A phenylalanine on a helix of the target, a bacterial DUF4384 domain-containing protein, lay within the site addressed by this nanobody. The site also took in a short strand and neighbouring loops, and mixed hydrophobic side chains with acidic and polar ones. Nothing here was measured: the structures and all effects on binding were computed.

Target sequence: MKTRGVIYHHKQLVFHNGFTGKKYLILLNSPGKNEPYLFVKTTSQKKDKPTTPGCIKNHSLFFIPSGKTFFKLDTWVQLFEIYPILPQDIDANKDITIDGSLNIKMIDDIVNCLFECEEDNISSVFKELLRPPIHDSLLKLKEKFDKSR

Starting nanobody sequence: EVQLVESGGGLVQPGGSLTLSCAASGFSVRFYPMAWYRQAPGKKRELVAGINFDGNIKYMDSVKGRFTISRDNAKNSVYLQMNSLRAEDTAVYYCATSLIYRRENLNFEGLNLWGQGTLVTVSS

That phenylalanine, target F126, met binder Y101 in CDR3, flanked by I100, R102 and R103. Binder F31 and Y32 in CDR1, F53 in CDR2 and L106 in CDR3 completed the starting interface. Every substitution below was in the binder, and each variant was compared with its parent, the best design at that point.

The Y32I and Y101W variant was predicted to bind more strongly, and it became the parent. Y101 had rested against target I82, N121, I122 and F126. Tryptophan kept those contacts and the backbone hydrogen bond with target I82, gave up a hydrogen bond to the N121 backbone, and reached target F80, E81 and E118 as well. I32 lost the tyrosine's hold on target P84, while binder N112 gained a hydrogen bond to the backbone of target H16. The broader indole ring plausibly supplied the gain, but this pair alone could not establish that.

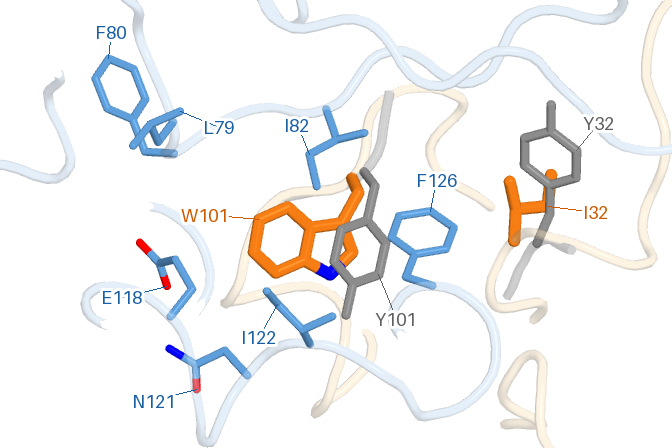
Y101W and Y32I, with old side chains gray, new ones orange and target residues, including F80, I82 and F126, blue. In every panel, a dashed line is a polar contact in that particular model; the text follows the consensus of the predictions, so the two can differ.

There was reason to expect weaker binding from W101N. Asparagine retained the backbone bond with target I82 and still touched I82 and F126, but no longer reached target F80, E81, E118, N121 or I122. A small polar side chain probably left much of this largely hydrophobic patch uncovered.

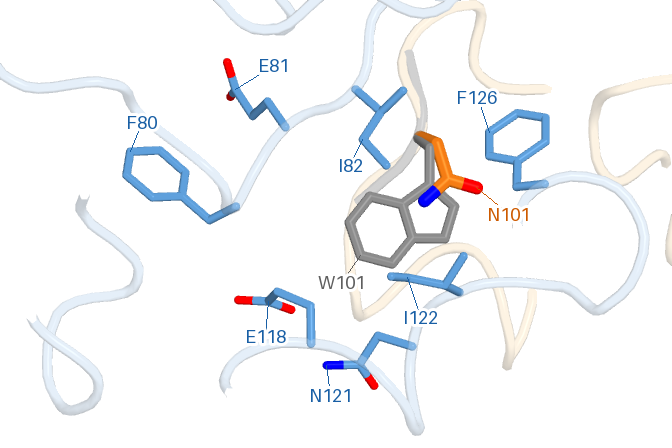
W101N among target F80, I82, I122 and F126.

For F53N with L99M, the computed call was no difference, and the parent stayed. In the parent, F53 lay against target S123, and asparagine replaced that contact with a hydrogen bond. Methionine at 99, like leucine, only grazed target P84. Binder D54 gained contact with target S124, and binder R102 lost a hydrogen bond to target H16. These small exchanges may have cancelled.

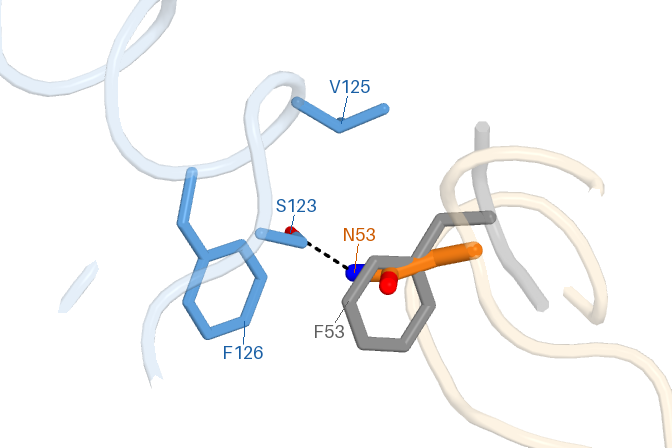
F53N beside target S123, V125 and F126.

The modelled interface of W101M was likely worse than the parent's. Methionine kept the backbone bond and touched target I82, P84 and F126, but surrendered the rest of the indole's contacts. A new contact between binder S28 and target L86 did not make up the loss. Hydrophobicity alone therefore seemed insufficient at 101, where a wide, flat ring covered more surface than a flexible chain.

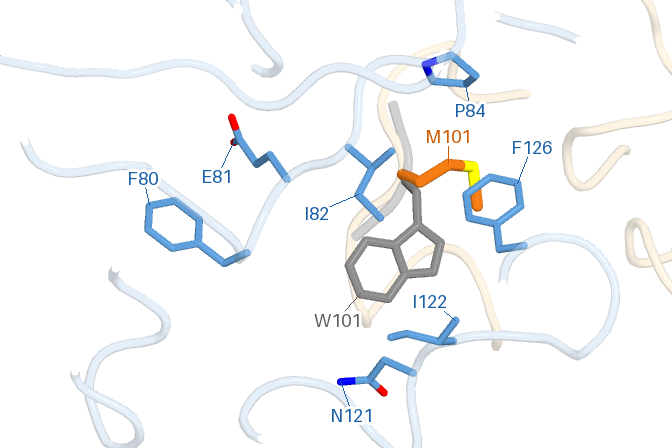
W101M near target I82, P84, I122 and F126.

Modelling indicated that L106S left the interface about as strong as before, and it was not adopted. Leucine had leaned on target N121, which serine only brushed. That contact, between a hydrocarbon and a polar residue, apparently contributed little.

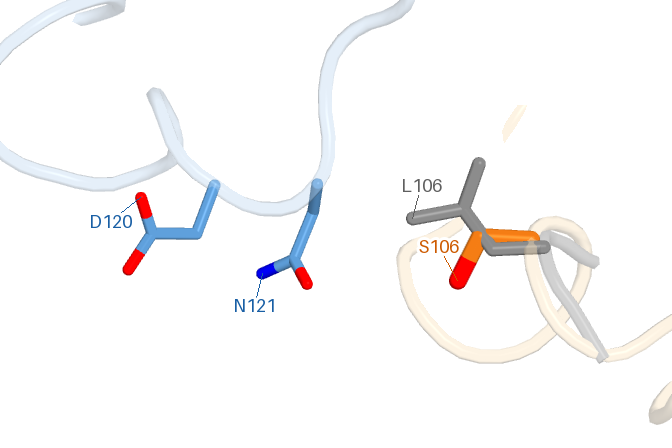
L106S next to target D120 and N121.

The W101M and R103Y variant was predicted to bind far less strongly. In the parent, R103 formed a salt bridge with target E118 and lay along target N121, both also touched by the tryptophan. The variant could not be placed reliably on the target, so its new contacts were unknown. Since W101M alone had done less harm, replacing the arginine probably added to the damage.

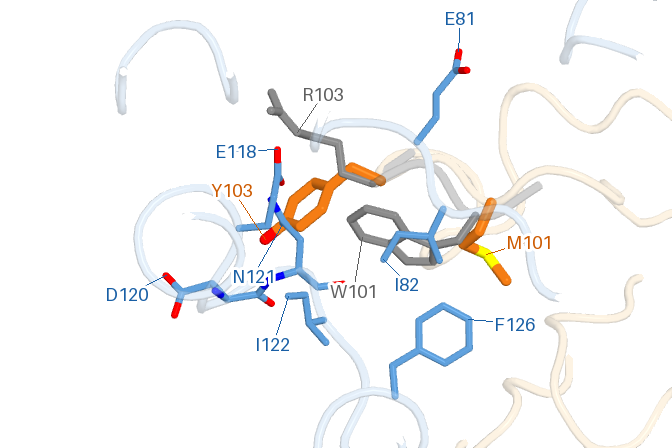
W101M and R103Y laid onto the parent's pose, near target I82, E118, N121 and F126.

Much weaker binding was also to be expected from R103S with N112L. The pair removed the charge facing target E118 and the asparagine that had bonded to the backbone of target H16, and no dependable bound arrangement emerged. Neither new side chain could reproduce its predecessor's chemistry, but their shares of the loss could not be separated.

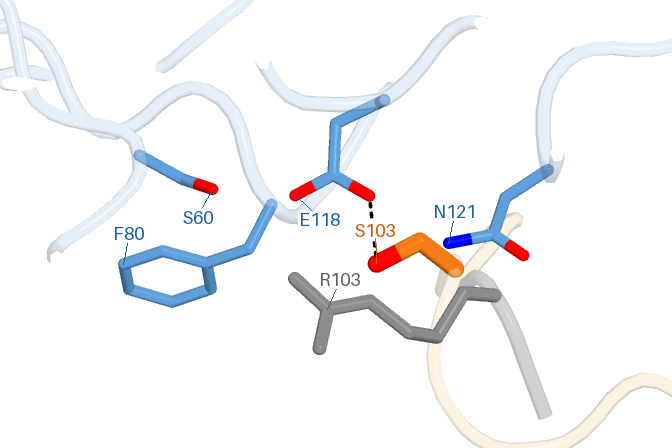
R103S with target S60, F80, E118 and N121.

For G26R, the prediction was no difference, so glycine stayed. This CDR1 position had scarcely reached target D89, and arginine made a salt bridge to it. A charge pair at the margin of an interface may only repay the cost of shedding water and immobilising a long side chain.

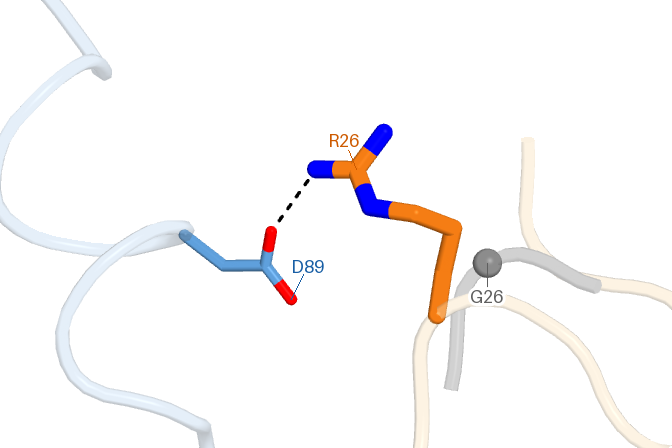
G26R opposite target D89.

The computed interface of R103G was likely far worse than the parent's. Glycine removed the side chain that had paired with target E118 and lain against N121, and the binder no longer found a convincing position. This substitution isolated the importance of position 103. The lost salt bridge was a likely cause, although glycine may also have loosened CDR3.

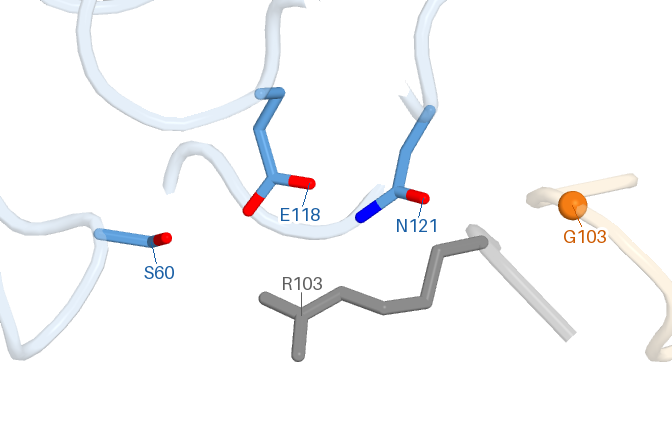
R103G near target S60, E118 and N121.

According to the model, F31L with L106Y weakened the interface. F31 had spanned target P36, V125 and L129, whereas leucine reached only P36. Tyrosine at 106 made just glancing contact with target D120 and N121. The earlier tolerance of serine at 106 pointed toward lost hydrophobic packing at 31, but a penalty from the bulky tyrosine remained possible.

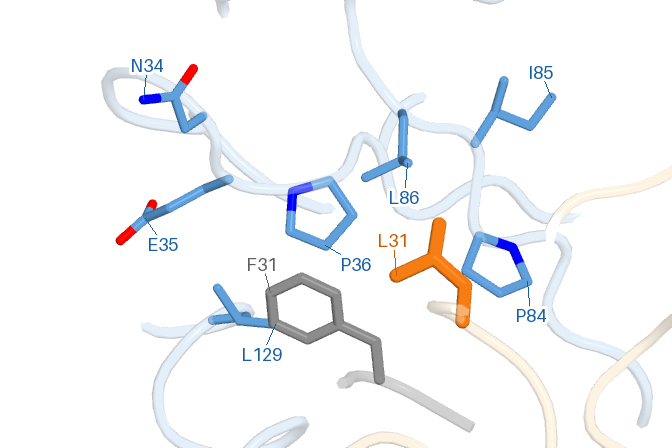
F31L with surrounding target residues, including P36, P84 and L129.

The R102L variant probably bound far less strongly, by the model's estimate. Arginine had lain against target H16 and E81, hydrogen bonding to the first and forming a salt bridge with the second. Leucine could offer neither polar interaction, and its complex was too uncertain to interpret. This part of the target appeared to need a long, positively charged partner.

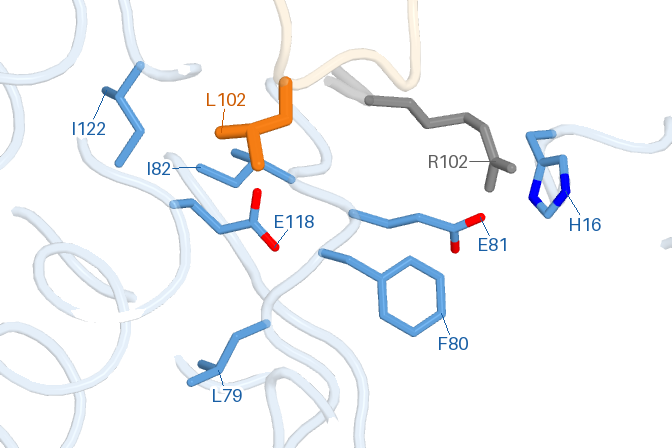
R102L beside target H16, F80 and E81.

There were grounds to expect much weaker binding from L99G with R103N. L99 had hardly touched target P84, while R103 had supplied the bridge to target E118, and the variant yielded no trustworthy placement. Asparagine is short and neutral, so the result agreed with the other replacements at 103, though extra flexibility from glycine at 99 could have contributed.

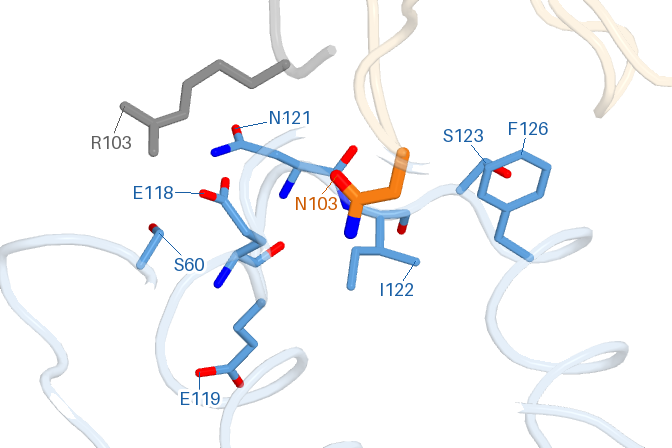
R103N laid onto the parent's pose, with target S60, E118 and N121.

For F31N with R102G, the computed call was far worse. The pair took the aromatic ring away from target P36, V125 and L129, and the arginine away from target H16 and E81. Where the variant would sit was unresolved. Losing either the hydrophobic cover or the charge pair could have hurt, and neither substitution was tested alone.

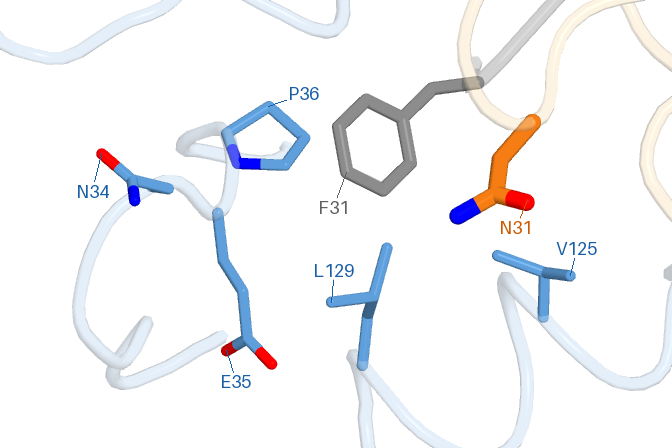
F31N laid onto the parent's pose, near target P36, V125 and L129.

The modelled interface of F53I was likely far better than the parent's, and this variant became the new parent. Where phenylalanine had touched only target S123, isoleucine also reached V125 and F126. Neighbouring binder D54 gained contact with target S124 and a hydrogen bond to the backbone of target V125, although binder R102 lost its hydrogen bond to target H16. A compact, branched hydrocarbon probably let CDR2 settle against the helix, fitting better than the ring while providing nonpolar packing that asparagine had lacked.

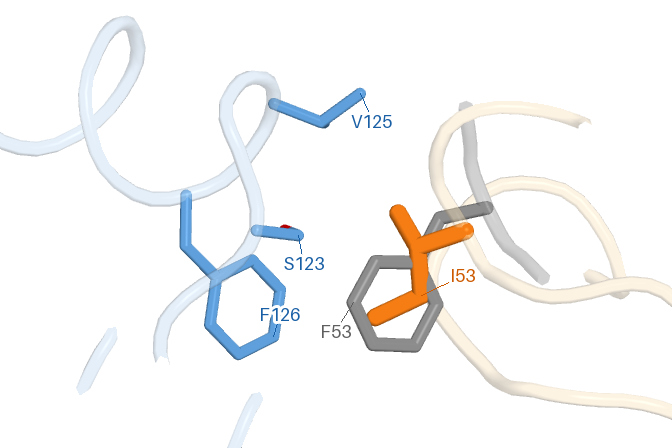
F53I against target S123, V125 and F126.

Modelling indicated that R102Y with R103K greatly weakened the interface. The binder shifted, and Y102 spread over target H16, F80, E81, I82, N121 and F126, with hydrogen bonds to the backbones of target F80 and S123. However, the salt bridges to target E81 and E118 were gone. Lysine kept only the contact with target N121, also dropping a hydrogen bond that R103 made to target S60 in this parent. Among other rearrangements, binder F31 traded target L129 for F126, and binder I100 left target F15. New packing apparently could not replace the charge pairs, and a positive charge at 103 did not preserve the bridge in this combination.

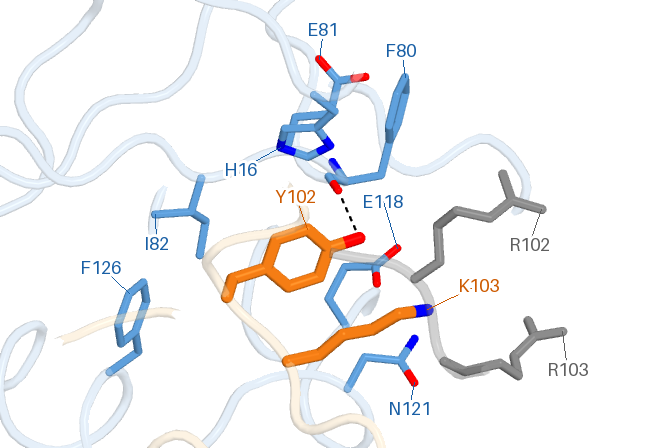
R102Y and R103K, with the parent laid onto the new pose, near target H16, E81, E118 and N121.

The I32Y variant was predicted to bind more strongly and was carried forward as the parent. Isoleucine had made no consistent contact, whereas the restored tyrosine again lay against target P84 and hydrogen bonded to its backbone. Target H16 regained its bond from binder R102 and lost the one from binder N112. Aromatic rings pack well on proline, which probably helped here. The result also suggested that Y101W had earlier succeeded in spite of Y32I.

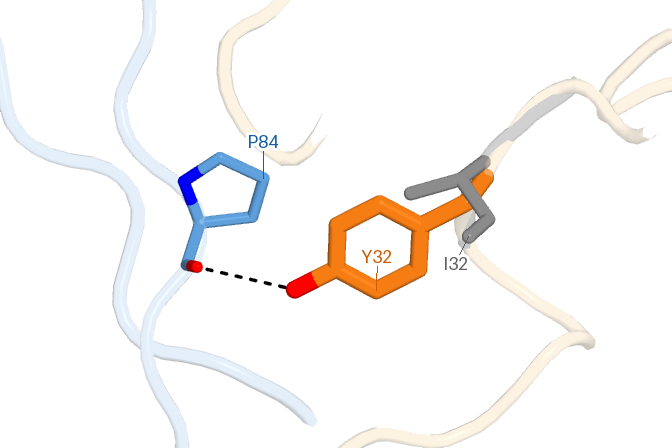
I32Y beside target P84.

There was reason to expect far weaker binding from I53Y with R103L. The parent's I53 had fitted against target S123, V125 and F126, and its R103 had paired with target E118, but the variant gave no credible complex to compare. Returning a bulky ring to 53 and removing the charge at 103 were both plausible causes.

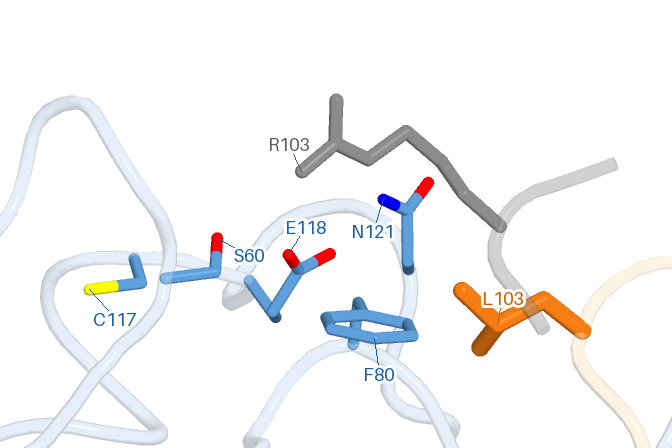
R103L among target S60, F80, E118 and N121.

For L99F, the predicted call was far worse, and the parent stood. Leucine had only skimmed target P84, while phenylalanine reached target V14. At the same time, binder W101 lost target F80 and E81, and binder I53 lost target S123. The rigid ring probably nudged the binding loops out of place, which the more flexible methionine had apparently avoided.

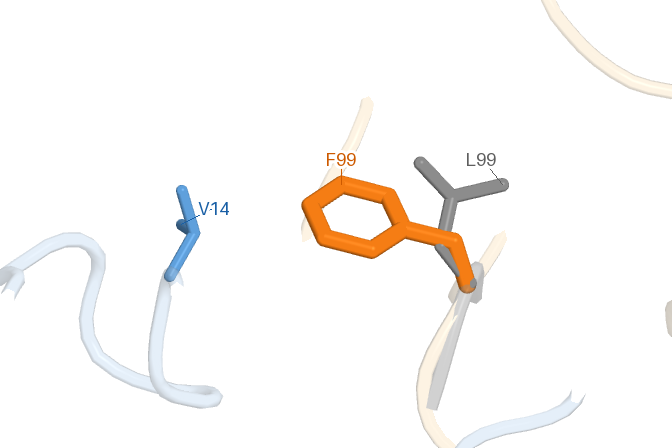
L99F next to target V14.

The best design overall was the parent established by I32Y. It differed from the starting nanobody only by F53I and Y101W, ranked far above it in the predictions, and had a confidently modelled interface.

Final nanobody sequence: EVQLVESGGGLVQPGGSLTLSCAASGFSVRFYPMAWYRQAPGKKRELVAGINIDGNIKYMDSVKGRFTISRDNAKNSVYLQMNSLRAEDTAVYYCATSLIWRRENLNFEGLNLWGQGTLVTVSS

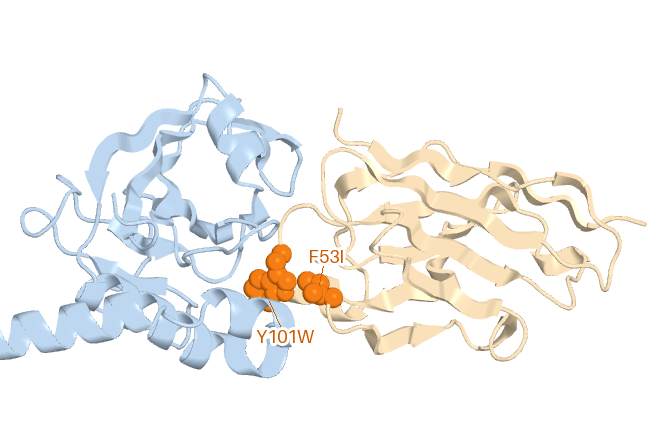
The whole final complex, with the target pale blue, the binder pale orange and the side chains from F53I and Y101W as orange spheres.

The predictions favored a CDR3 with a large aromatic residue followed by two arginines. Binder W101 covered the patch around target I82, I122 and F126 while pairing with the I82 backbone, and binder I100 lay beside it against target F15, H16, E81 and Y83. Binder R102 and R103 met target E81 and E118 respectively, and every variant that replaced either arginine fared far worse. Around this core, the predictions preferred a compact, branched hydrophobe at binder 53, with D54 hydrogen bonding to the target helix, and tyrosine at binder 32 against target P84. Less certainly, they favored phenylalanine at binder 31 across target P36, V125 and L129.

The changes to avoid, on the same computed evidence, were a smaller side chain at binder 101, the loss of either arginine, and an aromatic ring at binder 99. Serine at binder 106 and arginine at binder 26 were tolerated but brought no predicted gain.